Designing a Minibinder for Bacterial Arsenate Reductase

The target is a bacterial arsenate reductase.

Target sequence: MAKLDWMYHRKNCQTCQKTDGYLERKGISVNTIVDCKKEPMTFPEAKSLLKGVKKLYATKGTKVVEVDMASKPADPELISLMIGPSGKLRAPTIKNGDVLVIGFNEDMYGKALAGKK

Starting binder: SINLAGYSKADLEQFAEDNIDSLEKIFGGKKDEEEISKSKVSPEDLAKVKKNLRNLKAALPYLEADPDPNKNLIKMVKRWIKIAEKVIKFNQ

In silico complex, binder last:
């Protein structure tokens, strides 16, 4: 049974429920789940999630953006991918190993979370 | 005057819920809309209520225009818009 390290989750969010359904169908569990209502994260706090991250996947509109962190993306680029209009980390967000995955897209999850055990 | 164009459904829903959470935090455990509507609030909290109201009003047309609308969230947004307007009027 594969286990993911960390997830940022919002109850009563249809998109977070799609993540929940995906993980259930794949038999994937999560070690630590943070409720975004109880622990909102602004950009300085959210930037700490990038520690040790080599690859970032994020939904942007209908597209998926992939960022190699070796390129050292600037803060405005990171904000545009990680932060919603309330100035807080987007939910759902998954951190697993050296990968950070922001938003929900089934193909993105398949690529970013594939082969993790 | 926040620009919400281009944000995803999930981001817009999170935005609306964050503003509702702010309002719920200000009014604590009060459950009765009439009790909330007649609440005196500090100048700091009143400024937050005004900001939350502006944000919810900005989000509502985007939430309603979604091809698969989150009807429960839209109901909550409309409810809080009405309450926030009454709170602001009561605290004038």
């Amino acid at each position: 049974m594969a286990k993911l390290d960390w997830m940022y989750h919002r109850k009563n969010c249809q998109t977070c429920q799609k993540t929940d359904g995906y993980l259930e169908r794949k038999g994937i569990s999560v070690n630590t789940i943070v409720d975004c209502k109880k622990e909102p994260m602004t950009f300085p706090e959210a930037k700490s999630l990038l520690k040790g991250v080599k690859k970032l996947y994020a939904t942007k509109g209908t597209k998926v953006v992939e960022v190699d962190m070796a390129s050292k993306p600037a803060d405005p680029e990171l904000i545009s991918l990680m932060i919603g209009p309330s100035g807080k980390l987007r939910a759902p967000t998954i951190k697993n190993g050296d990968v950070l995955v922001i938003g929900f897209n089934e193909d993105m999850y398949g690529k970013a979370l594939a082969g993790k055990k | 005057s926040i620009n919400l164009a281009g944000y995803s459904k999930a981001d817009l829903e999170q935005f609306a819920e964050d503003n509702i959470d702010s309002l719920e935090k200000i009014f604590g455990g009060k459950k009765d809309e009439e009790e909330i509507s007649k609440s005196k609030v500090s100048p700091e909290d009143l400024a937050k209520v005004k900001k939350n109201l502006r944000n919810l009003k900005a989000a509502l047309p985007y939430l309603e225009a979604d091809p698969d609308p989150n009807k429960n969230l839209i109901k909550m947004v409309k409810r809080w818009i009405k309450i926030a307007e009454k709170v602001i009027k009561f605290n004038q």

Every structure and every effect on binding here is a computed prediction, not a measurement.

1. The first design makes the edits K25R/A59G/M76D in binder helices 1, 3 and 4, where none of the old residues holds a steady contact with the target. For predicted binding, is this an upgrade or a downgrade? An upgrade, and it becomes the running best. R25 hydrogen-bonds to the backbone of target K37, while G59 and D76 make no lasting contact. Arginine's reach may explain the gain, though the edits are not tested separately.

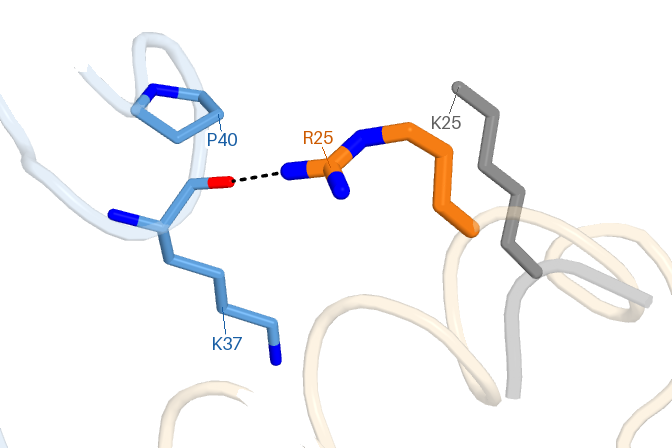
K25R beside target K37 and P40, with the old side chain gray, the new one orange and target residues blue. Dashes in these pictures mark polar contacts in a single prediction; the text follows the consensus of the predictions, so the two can differ.

2. In Y7F/E24D, the binder's loop residue Y7 rests on target P85, and E24 in helix 1 forms a salt bridge with target K37. Might this make a weaker binder? Yes, a far weaker one is predicted. F7 still meets target P85 and adds G84, but D24 loses the bridge, and R25 loses its backbone bond. Aspartate may be too short here, even though binder D21 picks up a bridge to target K37.

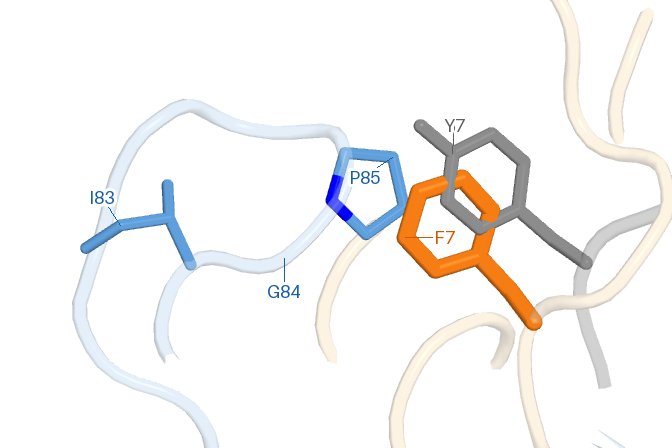
Y7F with target I83, G84 and P85.

3. D11S/E17M/E24S replaces helix 1 acids that pair with target R90, R10 and K37, respectively. What is the verdict: tighter, looser or the same? Much looser, by prediction. The variant cannot be placed reliably on the target, so its contacts are unknown. Removing so much negative charge from opposite a basic surface is a likely cause.

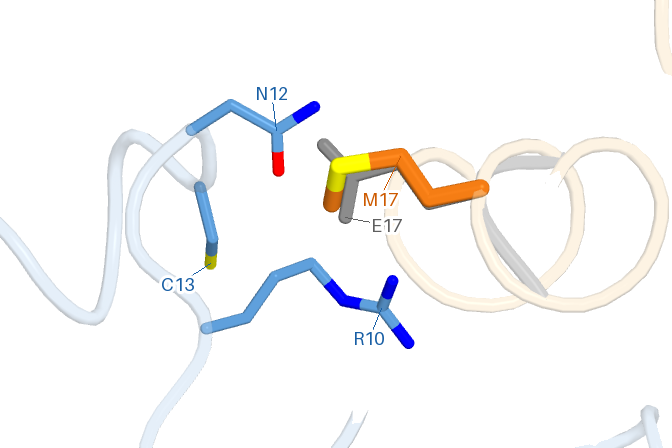
E17M overlaid on the running best's pose, near target R10, N12 and C13.

4. Next is D11W/D21Y/E24Q. Binder D11 pairs with target R90, D21 pairs with target R10 and lies against K37, and E24 pairs with target K37. Would a colleague be right to expect poorer binding? Yes, the prediction is far poorer, with no dependable binding arrangement. These neutral replacements cannot form salt bridges, and the aromatic rings may also crowd the interface.

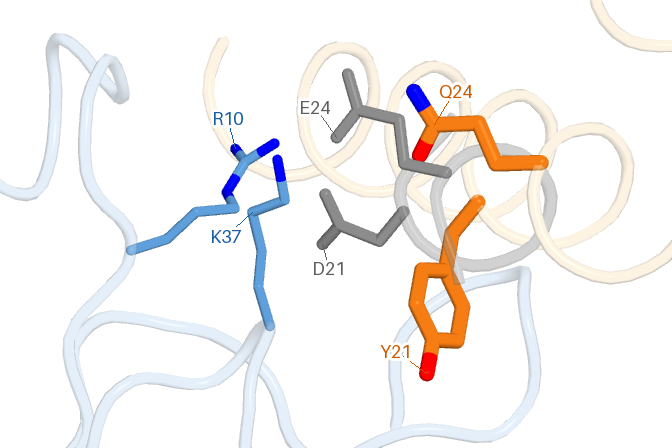
D21Y and E24Q with target R10 and K37.

5. The single edit E13Q changes a helix 1 residue that only grazes target Q14. Does it give the target a stronger partner? Yes, a stronger one is predicted, and Q13 joins the running best. It hydrogen-bonds to target Q14, although binder A10 loses touch with target T15. An amide can both donate and accept hydrogen bonds, which probably suits this neutral neighbor better than a carboxylate does.

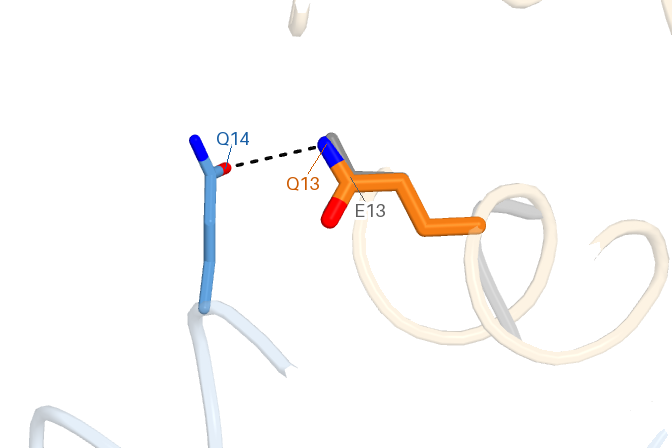
E13Q beside target Q14.

6. Y7M/S8H alters the binder's opening loop, where Y7 lies on target P85 and S8 just brushes target G61. Does this weaken the interaction? Yes, the modelled interaction weakens. M7 keeps target P85 and H8 settles against target G61, but binder L4 leaves P85 and binder D11 loses its bridge to target R90. The new loop contact may come at the expense of a more useful charge pair.

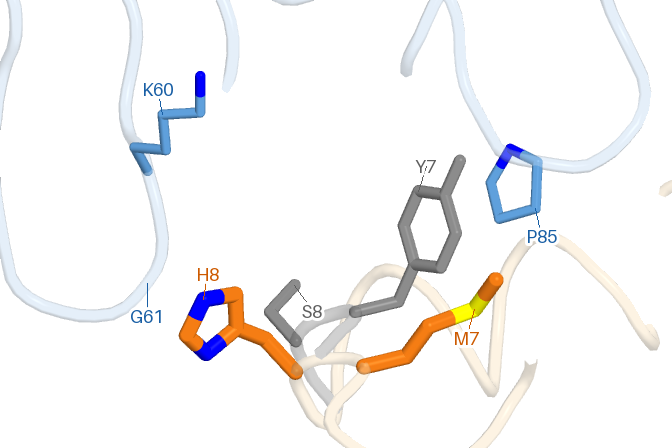
S8H and Y7M with target K60, G61 and P85.

7. K9D/F15L edits helix 1, where K9 skims target Q14 and F15 covers target P85 and S86. Is this an upgrade or a downgrade? A predicted downgrade. D9 has no stable contact, while L15 keeps the same partners as phenylalanine. Leucine may cover the proline less well than a flat ring, but the charge reversal at binder position 9 could also matter.

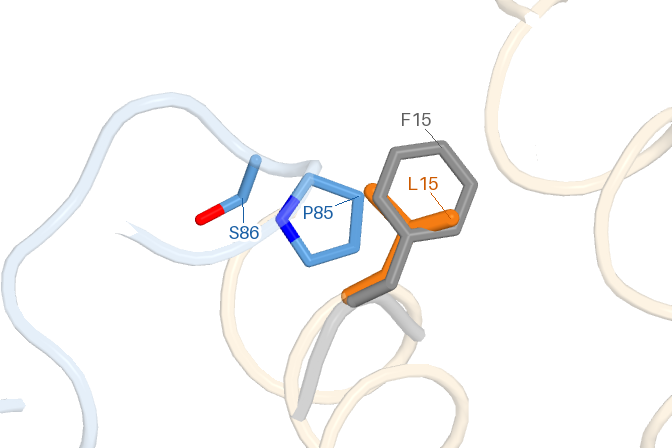
F15L against target P85 and S86.

8. Consider D11W/D18L/R25M. Binder D11 bridges to target R90, D18 hydrogen-bonds to target S86 and touches K88, and R25 bonds to the backbone of target K37. Could this be a weaker binder? Yes, far weaker in the prediction, which finds no trustworthy placement. Hydrophobic side chains presumably cannot stand in for these polar links.

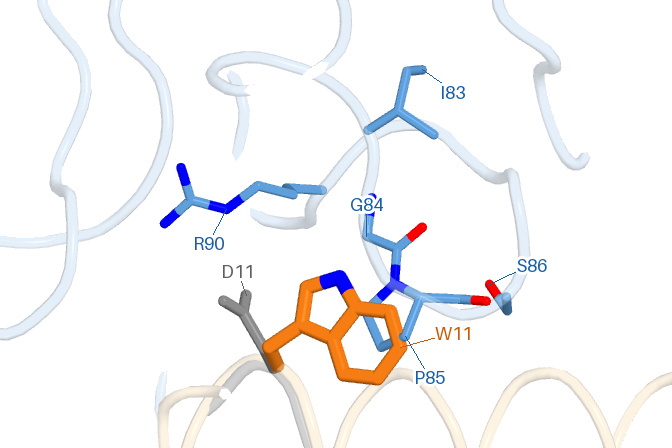
D11W overlaid on the running best's pose, near target I83, G84, P85, S86 and R90.

9. In K9E/D11Y/E17Y, binder K9 lightly touches target Q14, while D11 and E17 pair with target R90 and R10. Is binding tighter, looser or the same? Far looser, as computed. E9 grazes target K18, and Y11 lies on target G84 and P85. Y17 meets target R10 and C13 and bonds to the backbone of N12. These new contacts apparently do not repay the lost salt bridges.

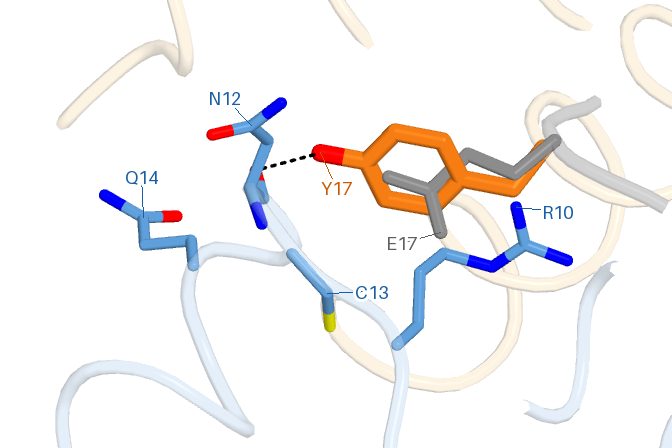
E17Y with target R10, N12, C13 and Q14.

10. Q13E/F15L/E17R changes the binder residues that bond to target Q14, cover target P85 and S86, and pair with target R10. Is it true that this variant binds more poorly? Yes, much more poorly by prediction. E13 gives up the hydrogen bond, and L15 keeps its neighbors. R17 bonds to the backbone of target N12 but brings positive charge close to target R10, so repulsion probably adds to the damage.

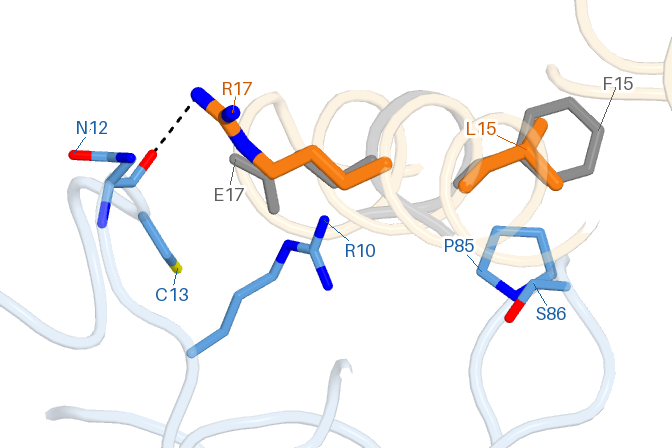
E17R and F15L with target R10, N12, C13, P85 and S86.

11. Now take Y7W/Q14D/A65Q. Binder Y7 sits on target P85, and A65 in helix 3 has no regular contact. Binder Q14 hydrogen-bonds to the backbone of target L89 and A91 and nestles against R90 and A91. Does the target gain a stronger partner? No, a far weaker one is expected, and its position is uncertain. Aspartate is shorter than glutamine and lacks its donor group, so the backbone bonds may fail, though the bulky W7 could contribute.

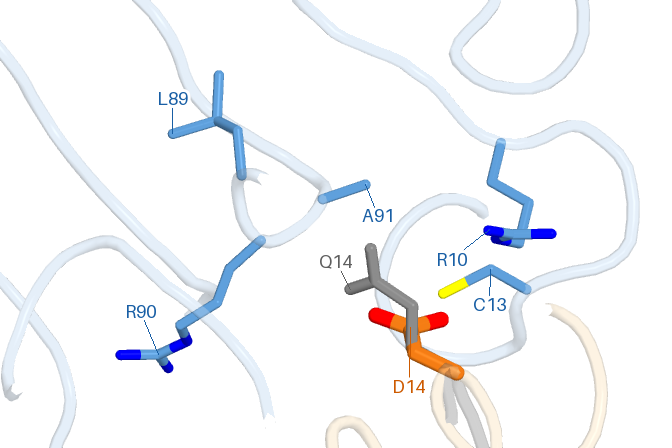
Q14D with target R10, C13, L89, R90 and A91.

12. F15T alone replaces the binder ring that covers target P85 and S86. Does it weaken the interaction? Yes, predicted binding weakens. T15 touches the same residues, so the identity of the partners does not explain the drop. Together with the leucine variants, this suggests that the patch prefers a broad aromatic face to a smaller side chain.

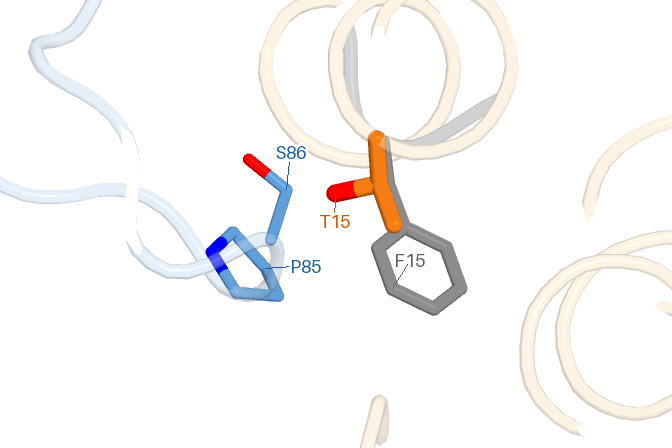
F15T against target P85 and S86.

13. N19I/S22D edits helix 1 residues with no consistent target contact. Is it an upgrade or a downgrade? A predicted upgrade, and both edits enter the running best. I19 still makes no steady contact, but D22 forms a salt bridge with target K88, which now also lies near the like-charged binder R25. The new bridge is the likelier source of the gain, although I19 might help the helix.

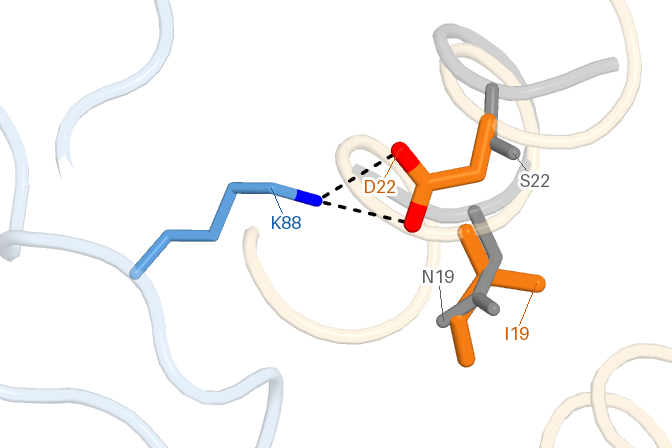
S22D and N19I with target K88.

14. In Q14F/E17K/D22E, binder Q14 grips the backbone of target L89 and A91, E17 pairs with target R10, and D22 pairs with target K88. Might this leave the binder weaker? Yes, far weaker as modelled, with no credible docked structure. Phenylalanine cannot make glutamine's hydrogen bonds, and lysine would face a positive charge. Either could outweigh the mild change at binder position 22.

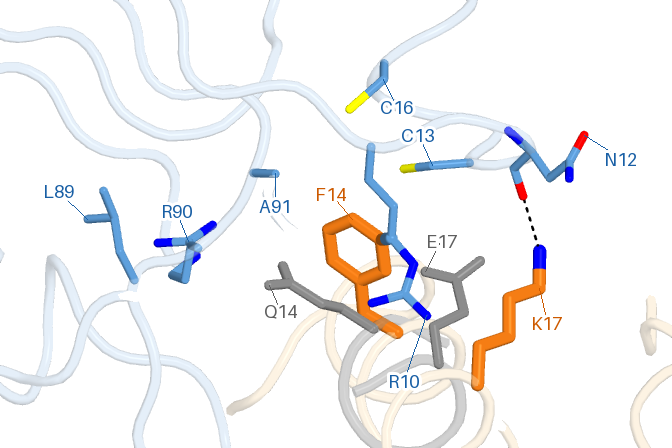
Q14F and E17K with target R10, N12, C13, C16, L89, R90 and A91.

15. Next comes Y7V/D18W/D21S. Binder Y7 contacts target P85, and D18 and D21 both bridge to target R10. Binder D18 also engages target S86 and K88, and D21 touches target K37. Tighter, looser or the same? The prediction is much looser, and the binder's placement is unresolved. Stripping these acids from around target R10 is a plausible reason, perhaps worsened by tryptophan's bulk.

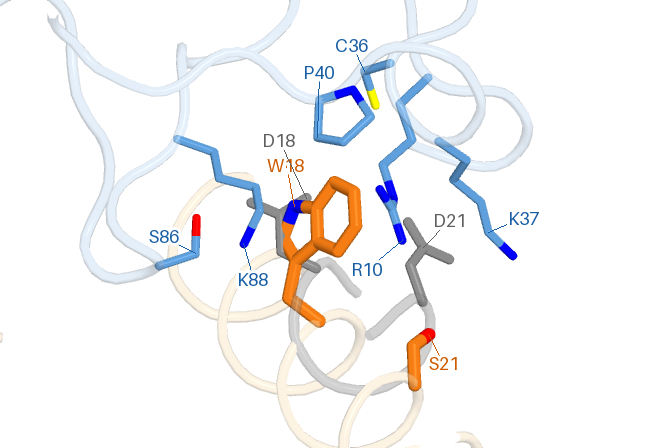
D18W and D21S with target R10, C36, K37, P40, S86 and K88.

16. I2V/D18Q changes binder I2, a loop residue at the fringe of target P85, and D18, which engages target R10, S86 and K88. Should we expect poorer binding? Yes, far poorer binding is predicted. V2 stays marginal. Q18 keeps target S86 and K88 and bonds to the backbone of L89, but the bridge to R10 disappears, as does binder Q14's own bond to L89. Position 18 seems to need its charge, and Q18 may compete with binder Q14.

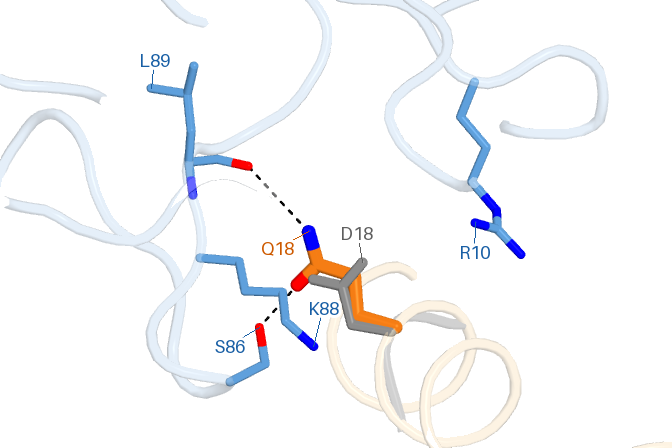
D18Q with target R10, S86, K88 and L89.

17. R25K restores the binder's original lysine in place of an arginine that bonds to the backbone of target K37, touches P40 and sits near K88. Does this give the target a stronger partner? No, a roughly equivalent one is predicted, so the running best keeps R25. K25 makes the same backbone bond while losing both the contact with target P40 and the unfavorable closeness to K88. Those changes may cancel, and the tie cautions against crediting arginine alone for the first design's gain.

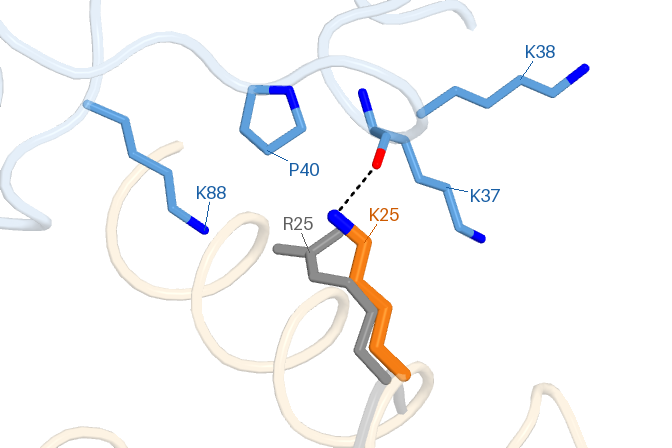
R25K with target K37, K38, P40 and K88.

18. In D11F/E17Q/D21Y, binder D11 pairs with target R90, while E17 and D21 pair with target R10. Does this weaken the interaction? Yes, greatly, according to the prediction. F11 lies against target P85 and R90, Q17 hydrogen-bonds to target R10 and the backbone of K11, and Y21 touches target K37. Binder Q13 and Q14 lose their bonds to target Q14 and L89, respectively. Neutral contacts again seem a poor exchange for charge pairs.

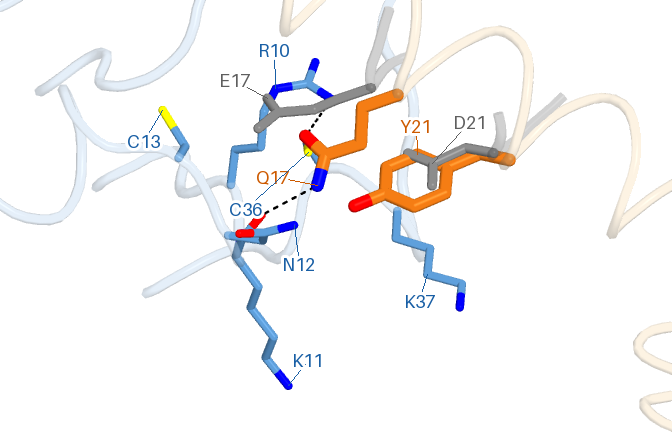
E17Q and D21Y with target R10, K11, N12, C13, C36 and K37.

The overall best is design 13, which carries E13Q/N19I/S22D/K25R/A59G/M76D. It is predicted to bind far better than the starting binder, and its interface is modelled with confidence.

Final binder: SINLAGYSKADLQQFAEDIIDDLERIFGGKKDEEEISKSKVSPEDLAKVKKNLRNLKAGLPYLEADPDPNKNLIKDVKRWIKIAEKVIKFNQ

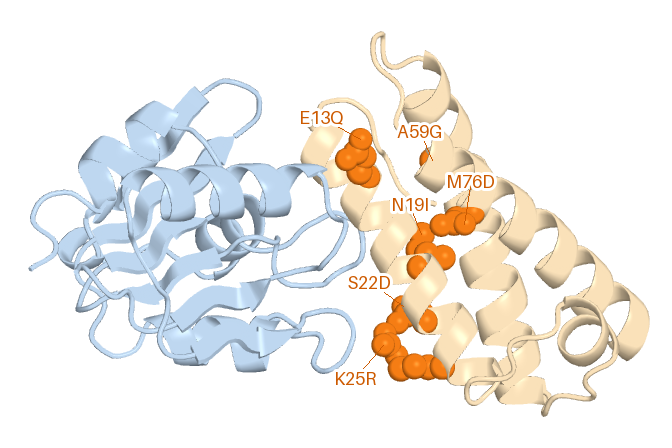
The final complex, with the target pale blue, the binder pale orange and side chains that differ from the start as orange spheres.

The predictions favor an acidic face on binder helix 1: D11 for target R90, E17, D18 and D21 for target R10, D22 for target K88, and E24 for target K37. These acids were changed only alongside other edits, so the evidence is stronger for the set than for any one member.

They also favor glutamine at binder position 13 for target Q14, and at position 14 for the backbone of target L89 and A91. Binder F15 suits target P85 and S86, with L4 and Y7 also resting on the proline. At binder position 25, either arginine or lysine can reach the backbone of target K37.

The predictions weigh against trading the acids for neutral or bulky residues, placing positive charge opposite target R10, shrinking binder F15, or shortening binder E24. In these models, extra contacts do not make up for a lost salt bridge.